# A helical minibinder against a CoA-binding domain-containing protein

A loop glutamine, lying against the first helix of a 68-residue minibinder, marked the site studied on the target, a CoA-binding domain-containing protein. The rest of the site mixed charged and hydrophobic side chains on loops and helices.

Target sequence: MSAEFADQDVIRRLLNESRTWAFVGLGDNPAREVYDQARLMRQRGKRIIPVHPAAREVLGEKGYASLADVPDASEIDVVGVYRRAAHAGAAVDEAIAVGAKAVWLPLQVIDEAAARRARAAGLDVVMDRCPAVEWALRR

Starting binder sequence: SEEERRKAEKREAREELVARARAGDERVKLALEFALRQLAEKMSEEELDSDQRRFRDEAKRVLAGEDQ

Here is the predicted structure of the unmutated complex.
Amino acid sequence: MSAEFADQDVIRRLLNESRTWAFVGLGDNPAREVYDQARLMRQRGKRIIPVHPAAREVLGEKGYASLADVPDASEIDVVGVYRRAAHAGAAVDEAIAVGAKAVWLPLQVIDEAAARRARAAGLDVVMDRCPAVEWALRR
Amino acid sequence: SEEERRKAEKREAREELVARARAGDERVKLALEFALRQLAEKMSEEELDSDQRRFRDEAKRVLAGEDQ
Repeated sequence: MSAEFADQDVIRRLLNESRTWAFVGLGDNPAREVYDQARLMRQRGKRIIPVHPAAREVLGEKGYASLADVPDASEIDVVGVYRRAAHAGAAVDEAIAVGAKAVWLPLQVIDEAAARRARAAGLDVVMDRCPAVEWALRR
Repeated sequence: SEEERRKAEKREAREELVARARAGDERVKLALEFALRQLAEKMSEEELDSDQRRFRDEAKRVLAGEDQ
């Protein structure tokens, strides 16, 4: 898979310097991988924004039905795209539209065309990487 | 049903992840270690379904190097 969306300096900066992560696909289900990833980021002091159609509170944070509903969406440092690959592009396009600063597509979520659109729009892009793995590798 | 479809998708994703690790992807191997740790922390043996047990057993074999 292309190193084009796995730049080590970008990954390090997003993990270390980000303050706010929105997790698209984060509902109130602790059995889901996205829940574990959000919990990890919260433990590192990041602000977590759950984004899921049910708009439930997750990990003590107010949830929203879409990125467009988030009042300060342009201040989101990273949008974690926890959707099946077939639906990832729509989430990436929404992240571009609200002015988020970066998108992160986790392991097995691959949409190269969407990733290229985001980069062309000025966002940082990480694809097919697990945030917890990348964080652990840099400890 | 929607539940059955989600279960099938989850099984397929797990199988693909194991296959990538077996093919030597080091970052995916680390992701398997994370997944195994999370599964062990959250579920007793009695709570695991057959797909989860299969994933655990296959992942452990790949990480141990037994499926070469």

All structures were computed, and the reported changes in binding come from a structure prediction model's assessment of each interface, not from measurement. Each round made one substitution in the working design, the best variant up to that point.

## The glutamine loop and the Glu134 helix

Round 1 tested A13H in the binder's first helix, where Ala13 made a backbone hydrogen bond to target Gln108. The substitution was predicted to weaken binding. No reliable pose emerged; the imidazole ring may have been too bulky so close to the loop.

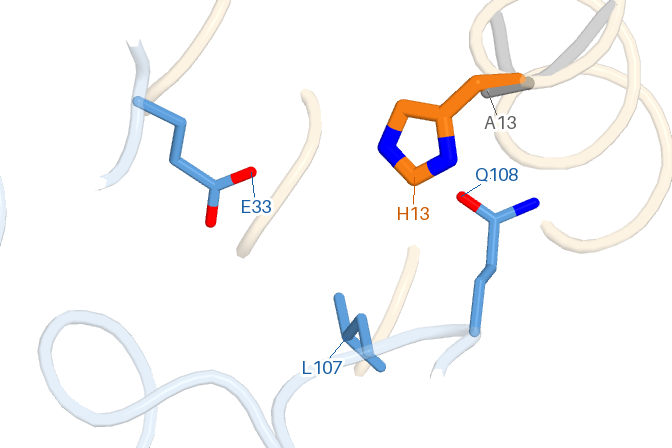
A13H overlaid on the earlier pose, with the old side chain gray, the new one orange, and target Glu33, Leu107 and Gln108 blue. Only one of the repeated predictions is pictured each time, with dashes for its possible hydrogen bonds; only those that persist from model to model count as bonds in the text.

Round 2 introduced R27D in the second helix. Arg27 lay against target Arg129, Glu134 and Leu137, formed a salt bridge with Glu134 and hydrogen-bonded to Gln8, although the positive charges of Arg129 and Arg138 were close. The change was predicted to be deleterious, and the binder's placement became uncertain. Aspartate probably gave up the packing of the long side chain and repelled Glu134.

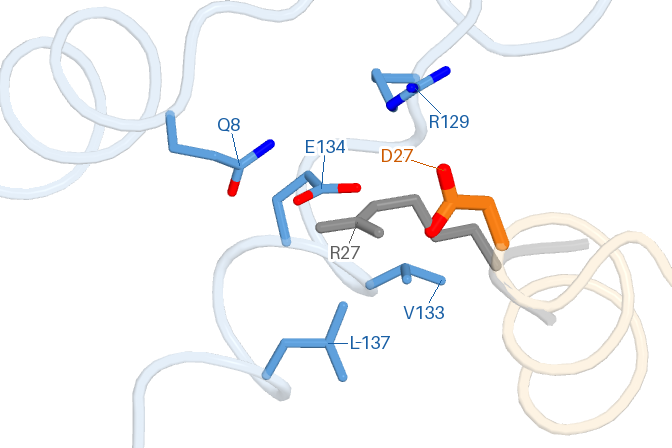
R27D overlaid on the earlier pose, near target Gln8, Arg129, Glu134 and Leu137.

In round 3, V18I altered a first-helix valine that had no consistent contact with the target. It was predicted to strengthen binding and was carried forward. Ile18 also stayed off the interface, but binder Phe34 now reached target Leu40. The extra methyl group may have adjusted the binder's own packing.

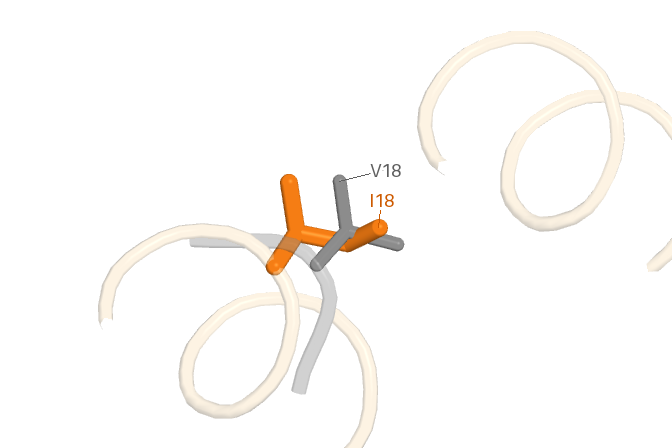
V18I, with no target residue near enough to be drawn.

## The aspartates Asp128 and Asp36

Round 4 made R20K in the first helix, where Arg20 formed a salt bridge with target Asp128 and a hydrogen bond to Gln108, close to the like-charged Arg129. Binding was predicted to weaken greatly, and no dependable pose was found. Since lysine kept the charge, the reach and hydrogen-bonding geometry of the guanidinium group seemed to matter.

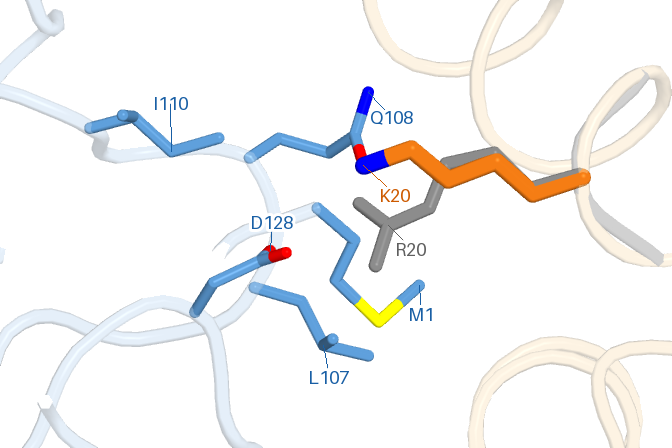
R20K overlaid on the earlier pose, near target Leu107, Gln108 and Asp128.

R20H, in round 5, replaced the same partner of target Asp128 and Gln108 with histidine. It was predicted to be strongly deleterious. The complex could not be modelled with confidence, plausibly because a short, mostly uncharged side chain could not sustain the salt bridge.

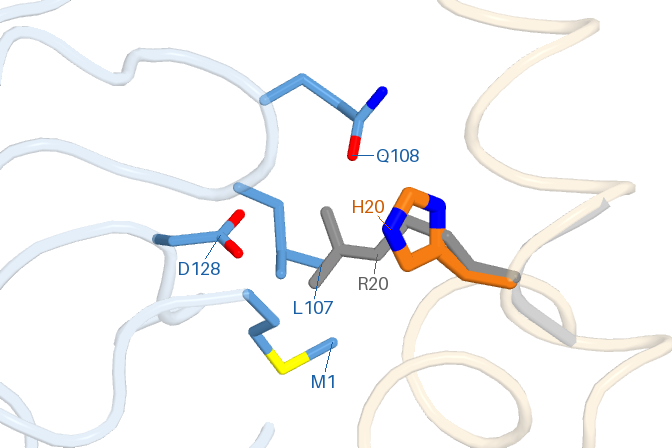
R20H overlaid on the earlier pose, near target Leu107, Gln108 and Asp128.

Round 6 tested K42W in the second helix, where Lys42 paired with target Asp36 and hydrogen-bonded to the backbone of Pro30. The substitution was predicted to weaken binding substantially and left the pose unresolved. Tryptophan removed the charge facing Asp36, and its bulk probably suited this polar patch poorly.

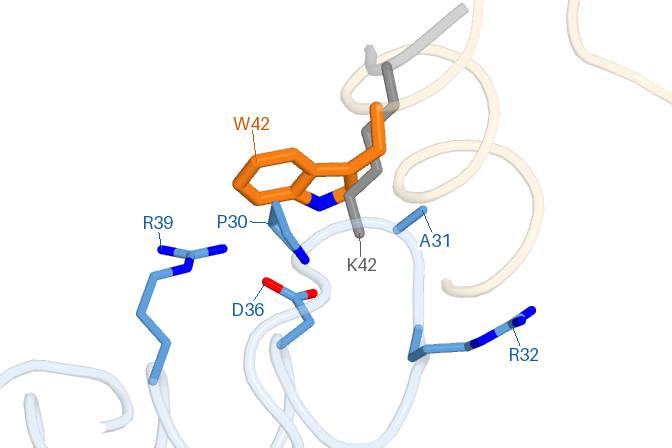
K42W beside target Pro30, Asp36 and Arg39.

## The surface around Leu107 and Val133

Round 7 applied R27Y to the binder arginine that bridged to target Glu134 and rested on Arg129 and Leu137. Predicted to be beneficial, it entered the working design. Tyr27 packed against target Leu107, Arg129, Val133 and Glu134, and hydrogen-bonded to Glu134 and the Cys130 backbone. Broader packing and relief of charge repulsion probably outweighed the loss of the salt bridge and of contacts elsewhere, including that of binder Leu30 with Val133.

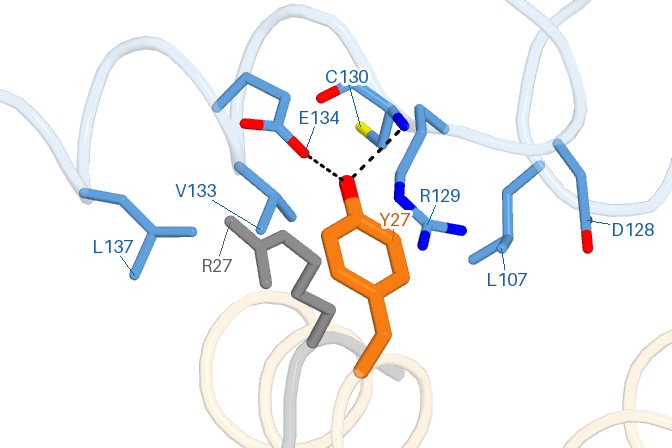
R27Y among target Leu107, Arg129, Cys130, Val133 and Glu134.

In round 8, A31I enlarged a second-helix alanine that only grazed target Leu107 and Val133. The substitution was predicted to be neutral and was not retained. Ile31 settled against both residues, but binder Tyr27 lost its contact with Val133, so one hydrophobic contact may simply have replaced another.

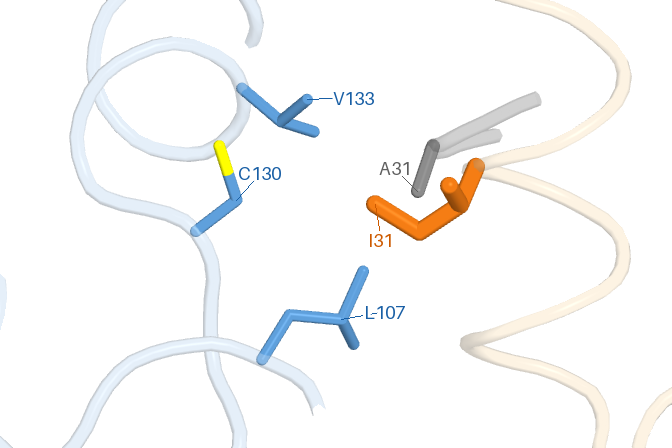
A31I beside target Leu107, Cys130 and Val133.

## The Arg32 and Gln108 loops

Round 9 made R6Y in the first helix, where Arg6 lay against target Arg32 despite their shared positive charge. This was predicted to strengthen binding greatly and was kept. Tyr6 still rested on Arg32, and binder Lys10 gained a salt bridge with target Glu33. The likely benefit was the exchange of a repelling charge for an aromatic ring, which generally pairs well with guanidinium.

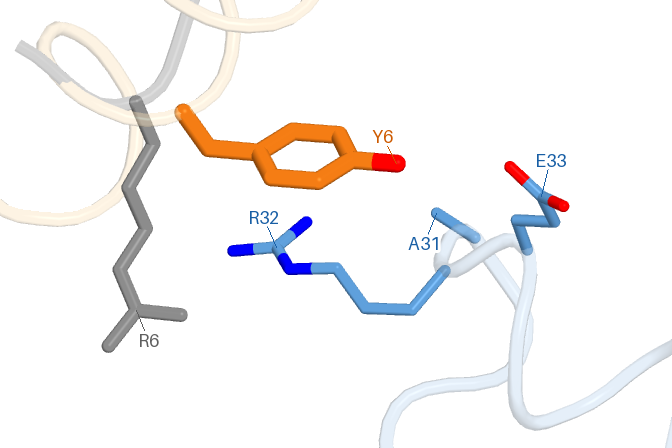
R6Y beside target Ala31, Arg32 and Glu33.

L17S, in round 10, changed a first-helix leucine that nestled against target Leu107 and Gln108. Binding was predicted to weaken. Ser17 merely brushed Gln108, which suggested that a small polar residue could not cover the loop as leucine had.

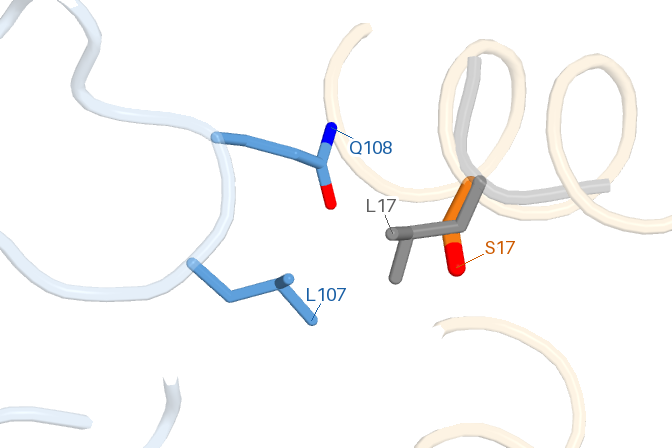
L17S beside target Leu107 and Gln108.

## The target's C-terminal helix and the preceding loop

Round 11 tested Y27E at the binder tyrosine that spanned target Leu107, Arg129 and Val133 and hydrogen-bonded to Cys130 and Glu134. It was predicted to be highly deleterious. The binder adopted another pose, in which Glu27 formed salt bridges with target Arg44 and Arg139 and a hydrogen bond to Trp135. Like aspartate, glutamate was probably ill suited to the original site beside Glu134.

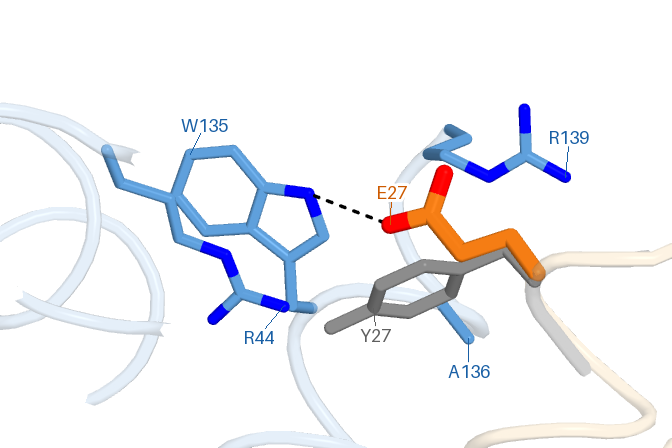
Y27E with the old binder overlaid on the new pose, near target Arg44, Trp135 and Arg139.

In round 12, Y27V put a small branched residue in place of the same ring, which lay on target Leu107 and Val133. The change was predicted to weaken binding sharply. The pose again differed, with Val27 against target Ala136 and Arg139. Hydrophobicity alone apparently could not replace the reach and hydrogen bonds of tyrosine.

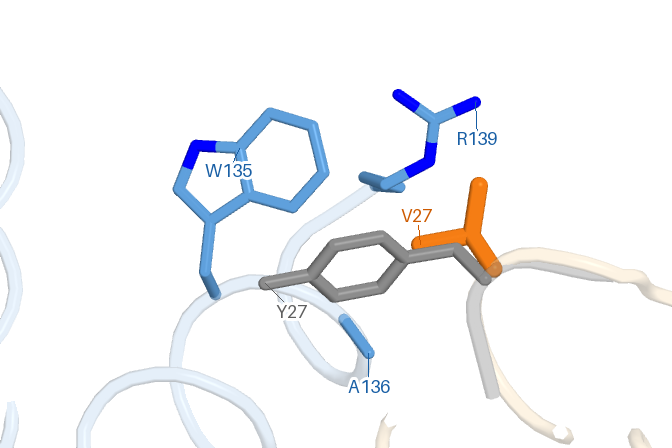
Y27V with the old binder overlaid on the new pose, near target Trp135, Ala136 and Arg139.

Round 13 introduced F34A in the second helix, where Phe34 covered target Ala132, Val133 and Ala136. It was predicted to leave binding about unchanged, and the working design kept phenylalanine. Ala34 made only glancing contact with Val133, while binder Gln38 gained a hydrogen bond to target Asp36. Either that bond compensated or the phenyl ring had contributed little.

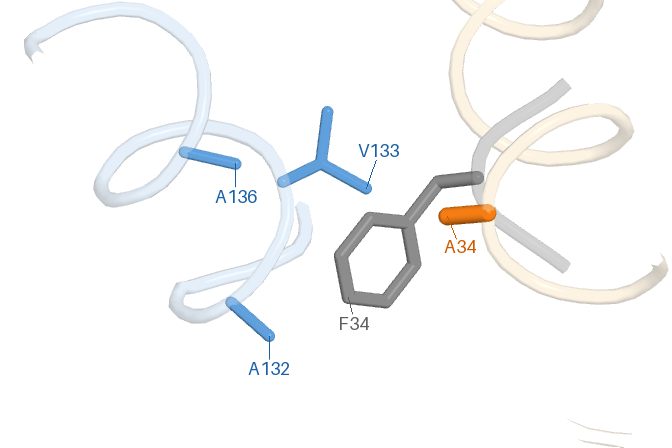
F34A beside target Ala132, Val133 and Ala136.

R20V, in round 14, replaced the binder arginine paired with target Asp128. The substitution was predicted to be severely deleterious. Val20 had no lasting target contact, the pose shifted, and binder Glu3 and Lys10 lost their salt bridges to target Arg32 and Glu33. Arg20 may therefore have held the whole first helix in register.

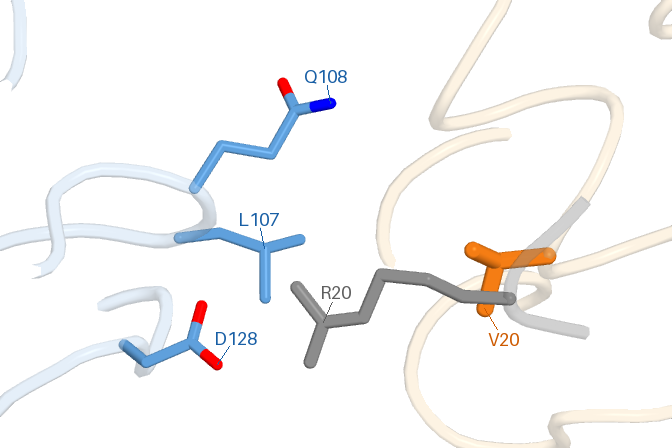
R20V beside target Leu107, Gln108 and Asp128.

Round 15 tested F34Y, adding a hydroxyl to the binder ring that lay over target Ala132, Val133 and Ala136. It was predicted to strengthen binding and joined the working design. Tyr34 touched the same residues, so the contacts did not explain the gain.

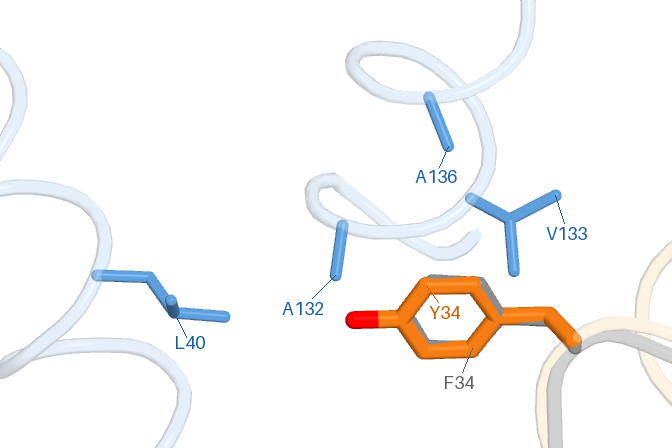
F34Y beside target Leu40, Ala132, Val133 and Ala136.

In round 16, Y27R restored the starting residue where binder Tyr27 met target Leu107, Arg129, Cys130, Val133 and Glu134. Binding was predicted to weaken greatly. Arg27 regained the Glu134 salt bridge and the Leu137 contact but missed Leu107, Cys130 and Val133, and binder Glu16 lost a hydrogen bond to target Gln108. Poorer packing and renewed repulsion from Arg129 were the likely causes.

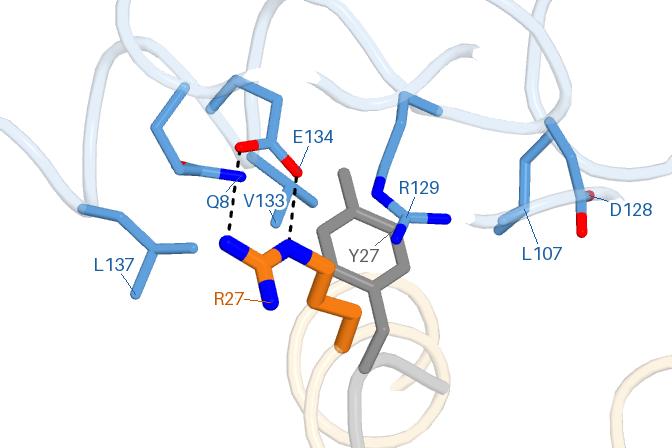
Y27R among target Leu107, Arg129, Val133, Glu134 and Leu137.

Round 17 made R20N, placing an amide where binder Arg20 bridged to target Asp128. It was predicted to be strongly deleterious, and no trustworthy pose resulted. Asparagine can donate hydrogen bonds, but presumably lacked both the length and the charge needed here.

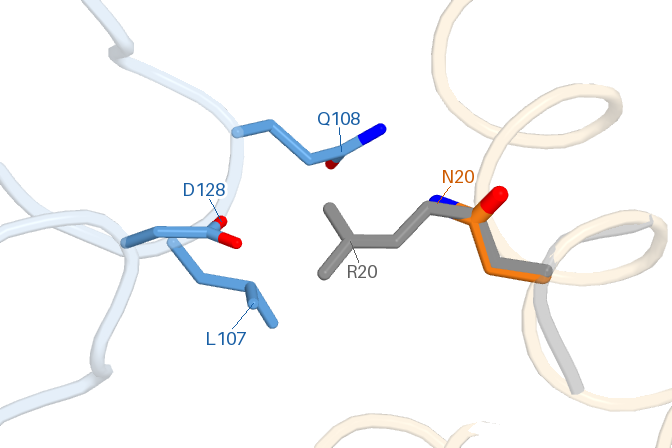
R20N overlaid on the earlier pose, near target Leu107, Gln108 and Asp128.

## The interface as a whole

The highest-ranked design combined R6Y, V18I, R27Y and F34Y, and was predicted to bind far more strongly than the starting design.

Final binder sequence: SEEERYKAEKREAREELIARARAGDEYVKLALEYALRQLAEKMSEEELDSDQRRFRDEAKRVLAGEDQ

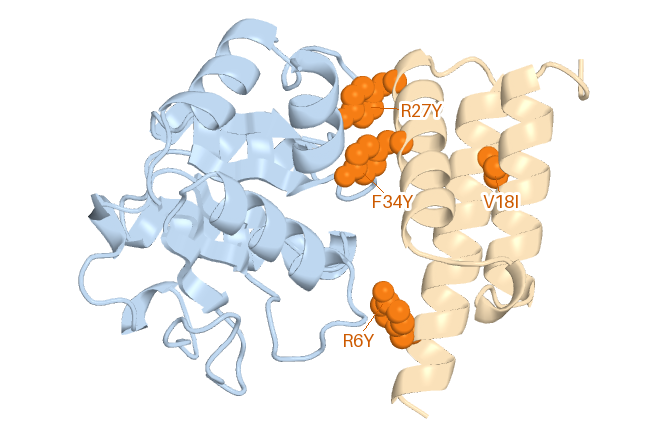
The final complex, with the target pale blue, the binder pale orange, and side chains that differ from the start as orange spheres.

The predictions favored a binder anchored by Arg20, paired with target Asp128, and by Tyr27, packed on target Leu107 and Val133 with hydrogen bonds to Glu134 and the Cys130 backbone. Along the first helix they preferred tyrosine at position 6 against target Arg32, a small residue at 13 and leucine at 17 beside target Gln108, and isoleucine at 18 off the interface. On the second helix they favored Lys42 opposite target Asp36 and tyrosine at 34, although alanine there matched phenylalanine; extra bulk at 31 brought no predicted gain.

The predictions argued against every tested replacement for binder Arg20, even lysine, and against acidic or small branched residues at 27. They also disfavored histidine at 13, serine at 17, tryptophan at 42, and arginine at 6 or 27, where it pressed directly against an arginine of the target.